Editing an antibody Fv against TusB

The target is the sulfurtransferase complex subunit TusB from Alteromonadaceae: MIVNITQSHLAPSQLAFLQLLNEDDIIIFRADGVYAYAELIKSLSKPNSLTLKEDCLARGINGAHSVTMSELIKLQQTHQQWITL

The starting Fv, numbered sequentially along each chain: VH: DVQLQESGPSLVKPSQTLSLTCSVTGDSFKYPMWSWIRKFPGNRLEYMGYVLIDDINNYNPSLKSRISITRDTSKNQYYLDLNSVTTEDTATYYCANRNLQYWGQGTLVTVSA VL: DIVLTQSPATLSVTPGNSVSLSCRASQSIGDNLHWYQQKSHESPRLLIKYANILESGIPSRFSGSGSGTDFTLSINSVETEDFGMYFCQQAYSAPLTFGGGTKLEIK

Computed backbone of the complex, before any changes:
Amino acid sequence: MIVNITQSHLAPSQLAFLQLLNEDDIIIFRADGVYAYAELIKSLSKPNSLTLKEDCLARGINGAHSVTMSELIKLQQTHQQWITL
Amino acid sequence: DVQLQESGPSLVKPSQTLSLTCSVTGDSFKYPMWSWIRKFPGNRLEYMGYVLIDDINNYNPSLKSRISITRDTSKNQYYLDLNSVTTEDTATYYCANRNLQYWGQGTLVTVSA
Amino acid sequence: DIVLTQSPATLSVTPGNSVSLSCRASQSIGDNLHWYQQKSHESPRLLIKYANILESGIPSRFSGSGSGTDFTLSINSVETEDFGMYFCQQAYSAPLTFGGGTKLEIK
């Protein structure tokens, strides 16, 4: 499953949902969600967290663990279930 | 708990392809991204790149088109191919997860005529 | 590429004394710096992540500080098992890079 984070702040129920994800689920921080990445990754035990490179570049956020839009489309082909928080 | 082990030849001739395998046991589904790092004589470490899925990867630009990192999820194995090696590629090669939290034991590869 | 400069290259210390190891980045990396220990014939071991977060299972005598460009690894009351190489690593920008290392040795 792919979980998209598009907001810079998450409610407690959304944070609780992220903690219930399987270790092979992928969390993608996109749009303003890239601002939440640095803080959430420190408290999450989910090392499969990625940012969208284009959104990071647009906002001056680090892209050390990022994927491009083209790569995200390839992930969609291997992960049929998507949700956006 | 994750355990990683590198395997492959310890000696490769110049101009050949260096090919290594990383075998992963334990909770491999926790970390879908696996990396290769090498340590040169003189203790310099170089991050080589990672693979996420078959054709999604991130390679150090210094290795240009010489590097390929691939995976076989049915075997829980990850592969490093480094083409056209020279003696400057002599190093200890490690596989690791993306966060570099879990490392293999390392395997020394010597490139020599 | 982001260059990490570690100093000193070698640090000699008597067990029981405290030491600090320096890592300087060529540009600001926020807190995206990690510290590793590597003893002879072993793989690197993660000690500190994000400049100051102690990795699980690492003794509390290890600590990290700094942000931006200047970072410090501190070892309070060095023990004999602490001797070896120490590397910093930035996770701010690809390609990920390591410092040149500091050798901690017995005085």

Every structure here is computed, and every verdict on whether binding rises, falls or holds is a prediction, not a measurement.

What does VH L52Y+D55E do to the starting design? Prediction: it is a far poorer predicted binder. In the starting design, VH L52 rests against target L75, and VH D55 forms a salt bridge with target K74, both on a helix. The mutant cannot be placed on the target with confidence, so there are no new contacts to read. A bulkier ring or a longer acid could each upset the fit, and the pair cannot be separated.

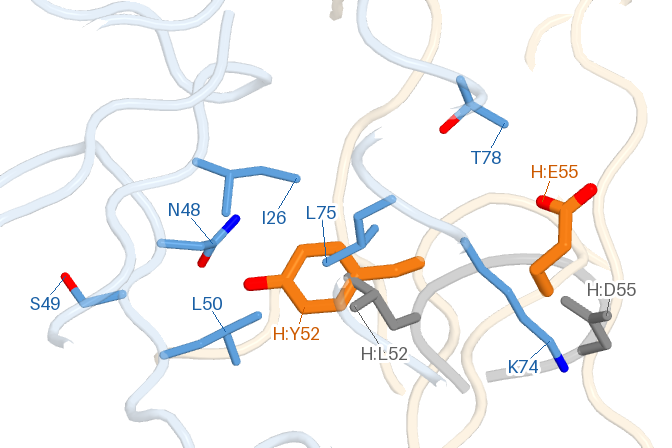
VH L52Y+D55E near target L50, K74 and L75, with old side chains in gray, new ones in orange and target residues in blue. In every panel, a dashed line is a polar contact in that particular model; a bond that most other predictions lack is treated as absent in the text.

How does VH I56N + VL Y50Q fare? Prediction: it ranks far lower than the incumbent, still the starting design. VH I56 lies against target E71, K74 and L75, while VL Y50 covers target I41 and K42 on another helix. Both edits trade a large nonpolar surface for a polar amide. That plausibly weakens the packing, although the model offers no reliable pose to check.

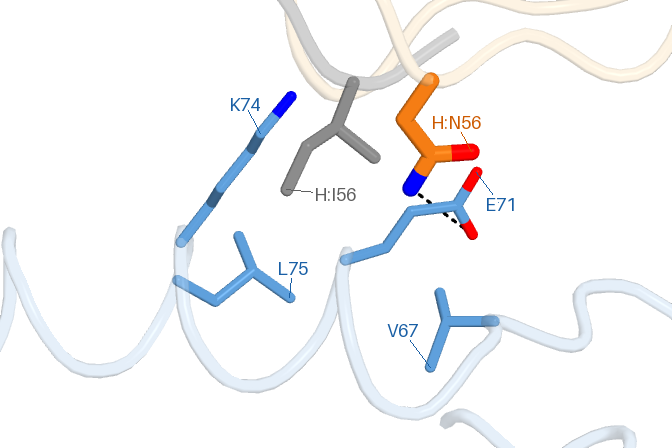
VH I56N beside target E71, K74 and L75.

What about VH I56H alone? Prediction: the modelled interface deteriorates severely. Again no dependable pose emerges, and this time a single edit is responsible. Isoleucine can nestle against target L75 and the hydrocarbon stems of E71 and K74, whereas histidine is flat and polar. The likely lesson is that this spot favors an aliphatic side chain despite the charges around it.

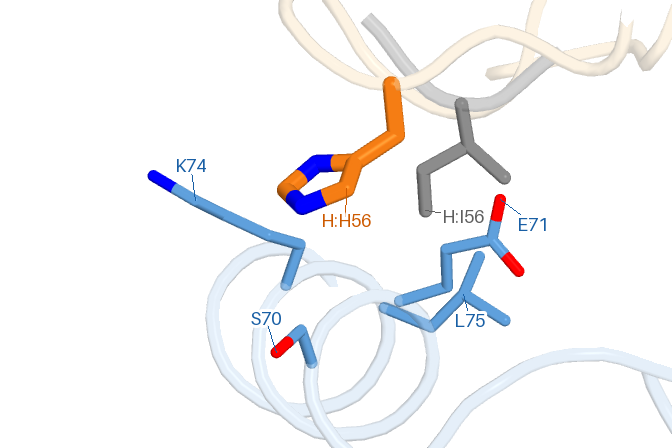
VH I56H with target E71, K74 and L75.

What happens with VH Y31G+P32A+R98Q + VL N32F? Prediction: the mutant is a better predicted binder and becomes the incumbent. In CDR-H1, VH Y31 and P32 only grazed target N48. Now the backbone of VH G31 hydrogen bonds to target D24, and VH A32 sits against target I26 and N48, as if smaller residues let the loop settle closer.

VH Q98 gives up the arginine's hydrogen bond to the target P47 backbone, keeps the one to S49, and touches N48 as well as H65. VL F32 lays its ring on target Y37 and A38, where asparagine made no lasting contact. Elsewhere, VH M33 and Y50 reach target H65, and VH N99 bonds to the target S45 backbone. The credit belongs to the four edits jointly.

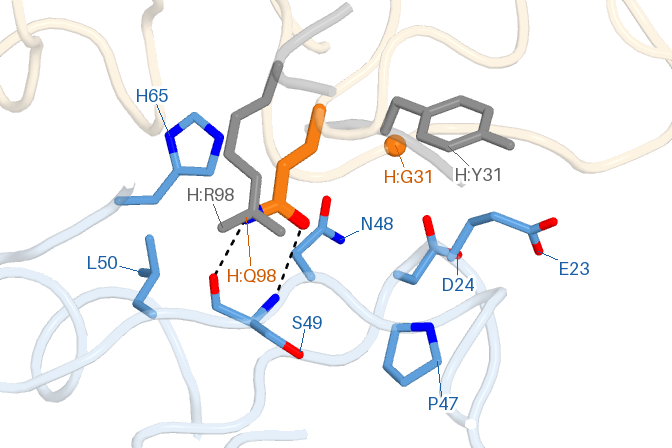
VH R98Q and Y31G with target D24, P47, N48, S49 and H65.

Does VL Y92T change anything? Prediction: it ranks level with the incumbent and is not kept. The tyrosine leans on target N62 and hydrogen bonds to it, while threonine merely brushes the target loop from N62 to A64. VH L52 also loses touch with target L50. These contacts seem dispensable in this design.

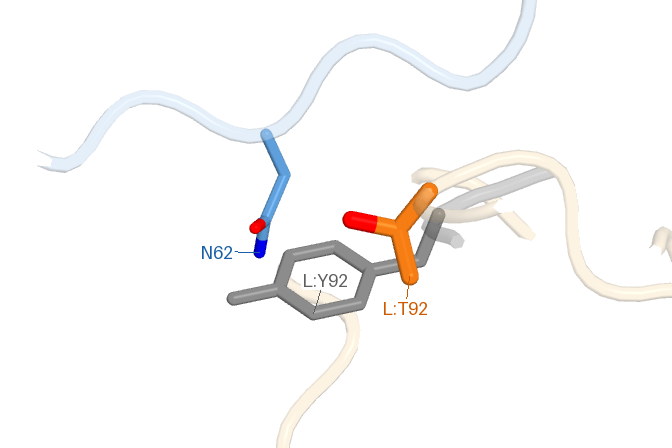
VL Y92T next to target N62.

Where does VH N57G + VL Y50L land? Prediction: far lower than the incumbent. VH N57 hardly reached target E71, and glycine has no stable contact. VL L50 still meets target I41 and K42, as the tyrosine did, but VH L52 comes away from target L75. These modest changes do not fully explain the drop. Glycine may loosen CDR-H2, or leucine may be a poor substitute for a broad aromatic face.

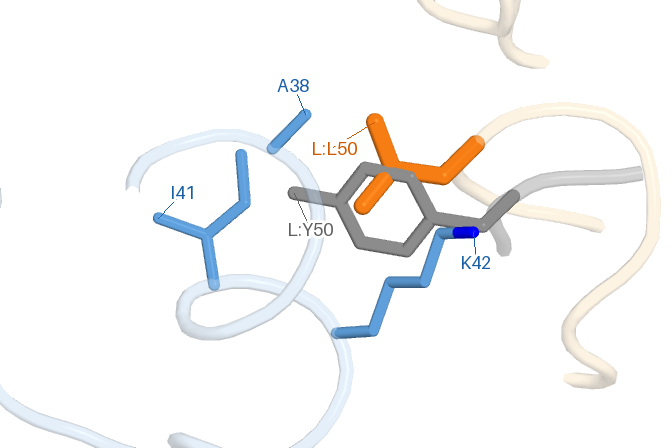
VL Y50L against target A38, I41 and K42.

What follows from VH F29N? Prediction: the modelled interface improves, and the edit is carried forward. The phenylalanine pressed against target E23, whereas asparagine only skims target D24. The gains appear at other positions, with VH M33 meeting target N48 and VH L52 meeting target I26. Removing a bulky hydrophobic ring from beside an acidic loop may let the neighboring residues seat better.

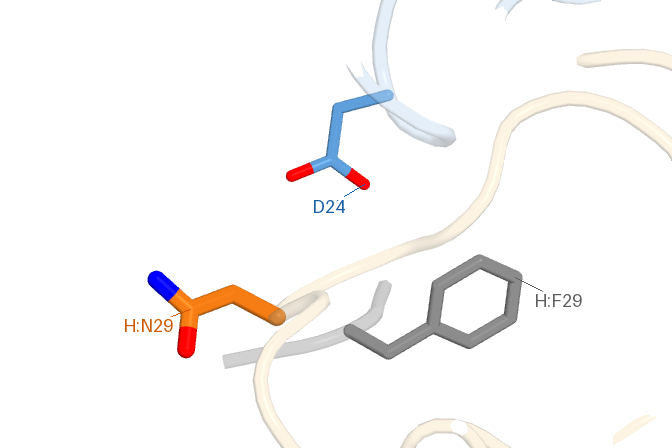
VH F29N near target D24, with the old binder overlaid on the new pose.

How does VH L52I+I56K compare? Prediction: it is a much poorer predicted binder. VH L52 spanned target I26, L50 and L75, but isoleucine, which branches closer to the backbone, reaches only L75. VH K56 holds no steady contact with the helix that I56 covered. VH A32 and I53 lose contacts too, and a few gains, including a hydrogen bond from VH Y102 to target E23, do not compensate. The result fits a preference for nonpolar packing at VH 56, though either edit could be costly.

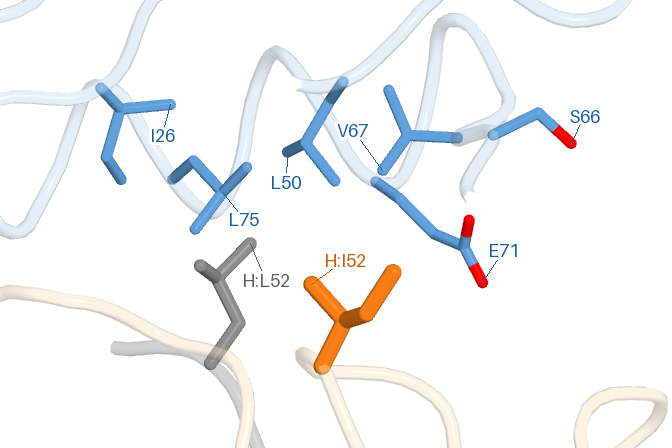
VH L52I among target I26, L50, E71 and L75.

And VL S93A? Prediction: the modelled interface is essentially unchanged, so the incumbent stays. Serine makes only glancing contact with target N62 and A64, and alanine does the same with A64. The hydroxyl apparently contributes little at this edge of the site.

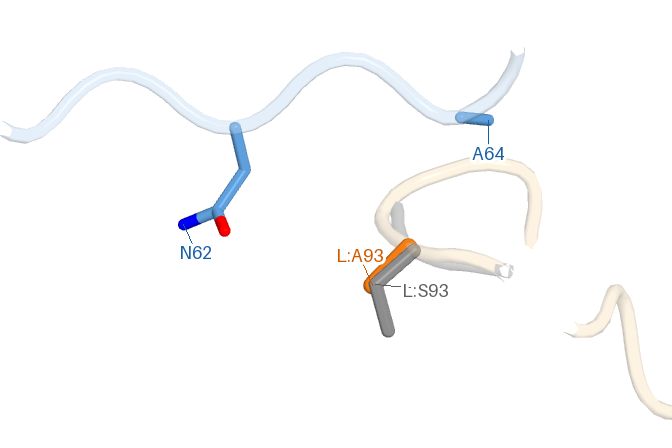
VL S93A beside target N62 and A64.

What comes of VH L52Y+Y102G + VL F32L+A91L? Prediction: the mutant ranks far lower. VH Y52 keeps the leucine's partners and adds target N48, yet nearby VH G31 and A32 lose their backbone hydrogen bonds to target D24 and E23, and A32 leaves target I26. The larger ring may be pushing CDR-H1 away. VL L32 retains target I41 but loses Y37 and A38. VH G102 drops a faint contact with target E23, and VL L91 hardly meets target A64, just like the alanine. No single edit can be blamed.

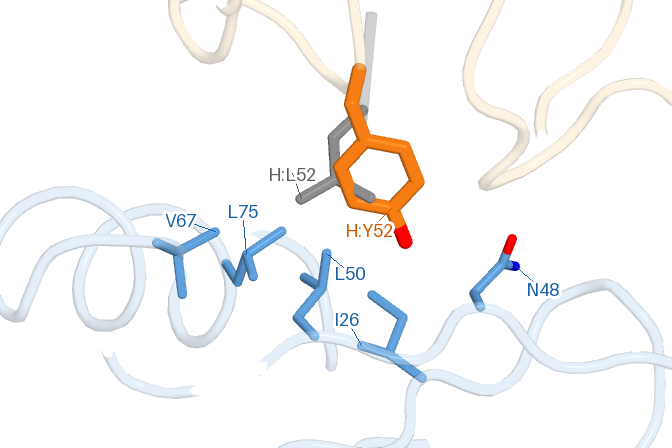
VH L52Y with target I26, N48, L50 and L75.

What is the effect of VH A32R+D54H? Prediction: the modelled interface deteriorates sharply. VH A32 tucked against target I26 and N48, with a backbone hydrogen bond to E23. Arginine only rests on E23, and VH G31, M33 and L52 each lose a contact. VH H54 keeps a hydrogen bond to target T78 and packs against it, but loses the backbone bond to target K74. A positive charge looks attractive beside an acidic loop, but arginine is probably too large for the alanine's niche.

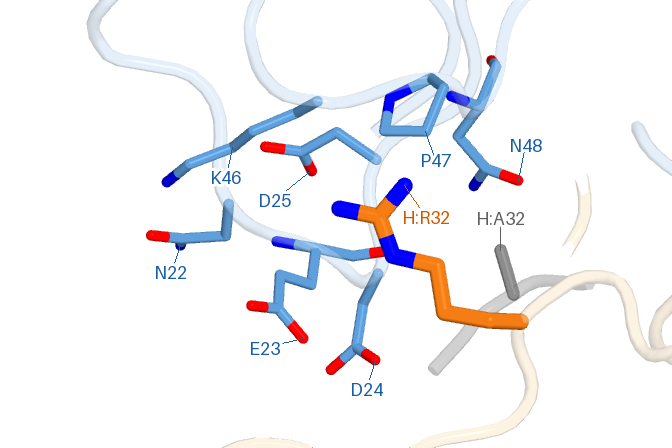
VH A32R near target E23, D24 and N48.

How about VH S28H + VL A91S? Prediction: this is a better predicted binder, and it takes over as the incumbent. VH S28 scarcely reached target E23 and D24, while histidine lies against target N22 and D24 and hydrogen bonds to both. Across the site, a faint contact at VL 91 becomes a backbone-to-backbone hydrogen bond with target A64, and VL Y92 forms another with target G63.

VH Y102 also bonds to target E23. In exchange, VH A32 loses its bond to E23, VH D1 brings a like charge near that residue, and VH L52 and I53 leave target I26. The new polar contacts plausibly outweigh these costs, though the share of each edit is unknown.

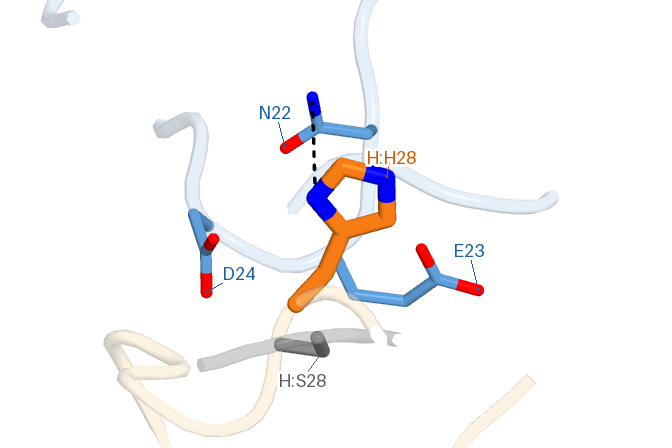
VH S28H at target N22, E23 and D24.

What does VH H28S+N29G do? Prediction: it ranks about the same, and the incumbent is retained. Serine surrenders the histidine's hydrogen bonds to target N22 and D24, and VH G29 skims D24 as the asparagine did. VH A32 regains its backbone bond to target E23 and VH L52 returns to target I26, while VH A32 loses target N48 and VH Y102 loses its bond to E23. The loop seems to have an equally good alternative arrangement, so histidine is not indispensable.

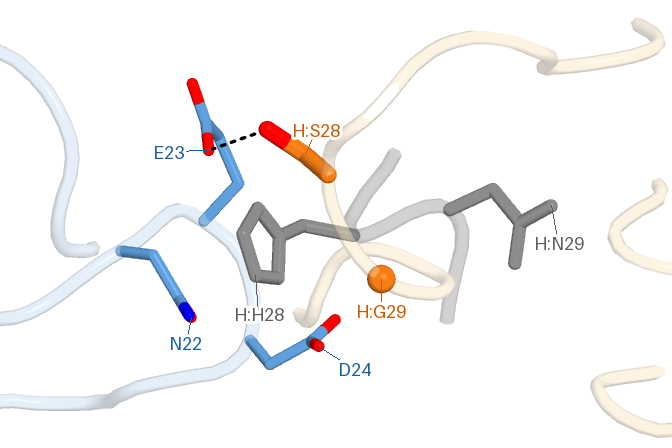
VH H28S+N29G alongside target N22, E23 and D24.

How does the incumbent respond to VL F32L+Y92F? Prediction: the mutant is a poorer predicted binder. VL F32 covered target Y37, A38 and I41, and leucine only just reaches I41. VL F92 still leans on target N62 but lacks the hydroxyl to bond with it, and the backbone bonds from VL 91 and 92 to target A64 and G63 vanish. Since threonine was tolerated at VL 92 earlier, the lost ring at VL 32 is a reasonable suspect, although that earlier design differed elsewhere.

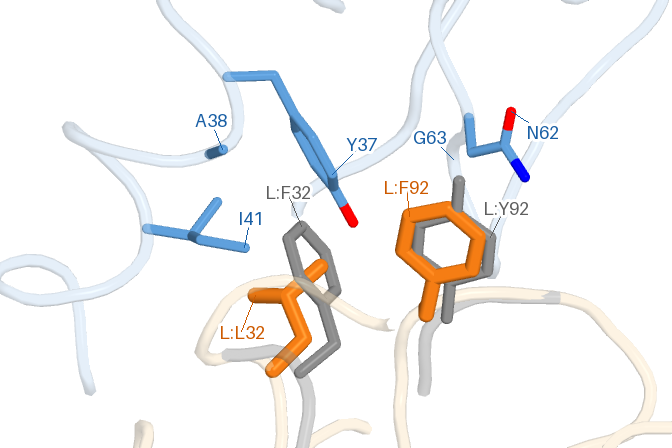
VL Y92F and F32L with target Y37, A38, I41, N62 and G63.

Where does VH H28G+G31W+A32G+I53T rank? Prediction: lower than the incumbent. VH G28 loses the hydrogen bonds to target N22 and D24. VH G32 no longer packs against target I26 and N48, and VH T53 gives up the isoleucine's close fit to target K74 and L75. VL F32 also slips off target I41. VH W31 keeps the backbone bond to target D24 and adds packing there, so bulk at this position is not clearly harmful. Trimming the other side chains is the more likely cost.

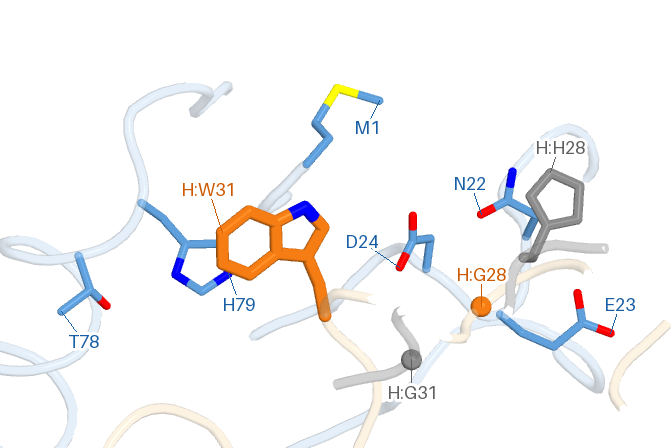
VH G31W and H28G near target N22, E23 and D24.

What about VL D31E? Prediction: the modelled interface holds steady, and the edit is not adopted. Both acids form a salt bridge with target K42, and the longer glutamate also packs against it. Far away, VH H28 loses contact with target D24. The flexible lysine appears to accept either length of partner.

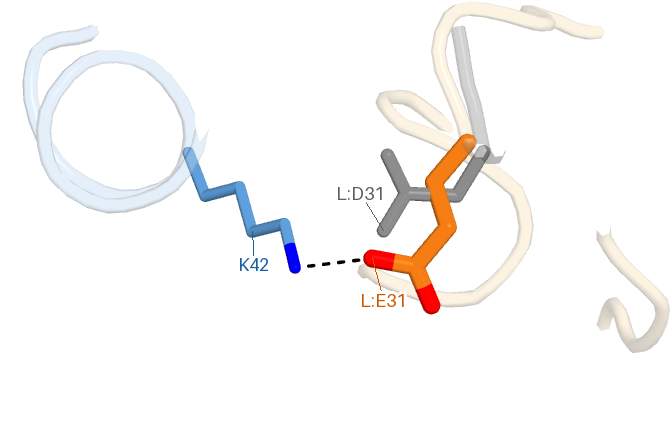
VL D31E facing target K42.

What does VH H28I do on its own? Prediction: it ranks lower. Isoleucine rests on target E23 and D24 but cannot make the histidine's side-chain hydrogen bonds to N22 and D24. Relief of the like-charge contact between VH D1 and target E23 does not rescue it. Serine was tolerated here alongside VH N29G, so the trouble may be placing a hydrophobic group against acids, more than losing those bonds.

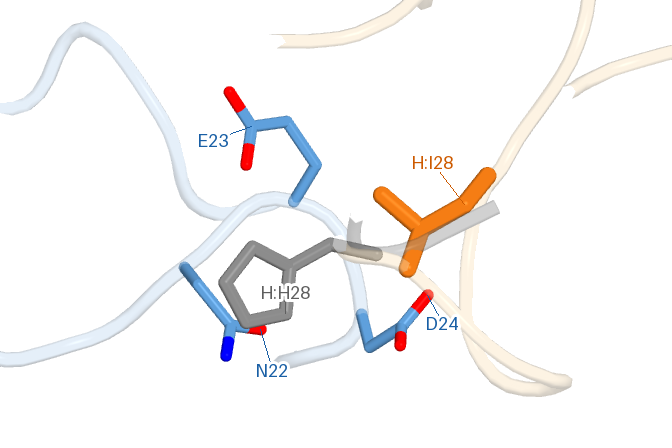
VH H28I beside target N22, E23 and D24.

The best design overall carries VH S28H+F29N+Y31G+P32A+R98Q + VL N32F+A91S. It is a far better predicted binder than the starting design, and its interface is modelled with confidence.

Its sequence is: VH: DVQLQESGPSLVKPSQTLSLTCSVTGDHNKGAMWSWIRKFPGNRLEYMGYVLIDDINNYNPSLKSRISITRDTSKNQYYLDLNSVTTEDTATYYCANQNLQYWGQGTLVTVSA VL: DIVLTQSPATLSVTPGNSVSLSCRASQSIGDFLHWYQQKSHESPRLLIKYANILESGIPSRFSGSGSGTDFTLSINSVETEDFGMYFCQQSYSAPLTFGGGTKLEIK

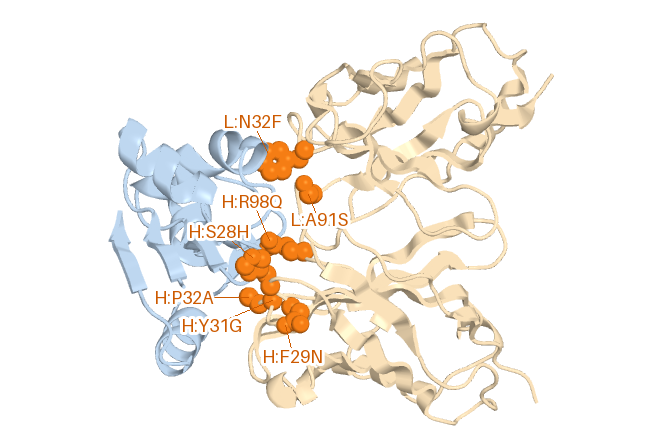
The whole final complex, with the target in pale blue, the binder in pale orange and side chains that differ from the start as orange spheres.

For this target, the predictions favor aliphatic side chains at VH L52, I53 and I56, covering target L50 and the helix bearing E71, K74 and L75. The evidence is clearest at VH 56, where every mutant with a polar or charged replacement ranks far lower. On the helix running through target Y37 to K42, they favor aromatic rings at VL 32 and 50, although these were only ever changed alongside other edits, and either acid at VL 31 to pair with K42.

Beside the acidic target loop from N22 to D24, the preferred CDR-H1 has a polar residue at VH 28, asparagine or perhaps glycine at VH 29, and a compact alanine at VH 32, with the backbone of VH 31 bonding to D24. The best design also uses VH M33 and Q98 against the target strands around L50 and H65, and backbone hydrogen bonds from VL 91 and 92 to target A64 and G63. VL 93 accepts serine or alanine.

The predictions argue against isoleucine at VH 28, phenylalanine at VH 29 and histidine at VH 56. On the weaker evidence of combined edits, they also discourage tyrosine or isoleucine at VH 52, arginine at VH 32, and leucine in place of the rings at VL 32 and 50.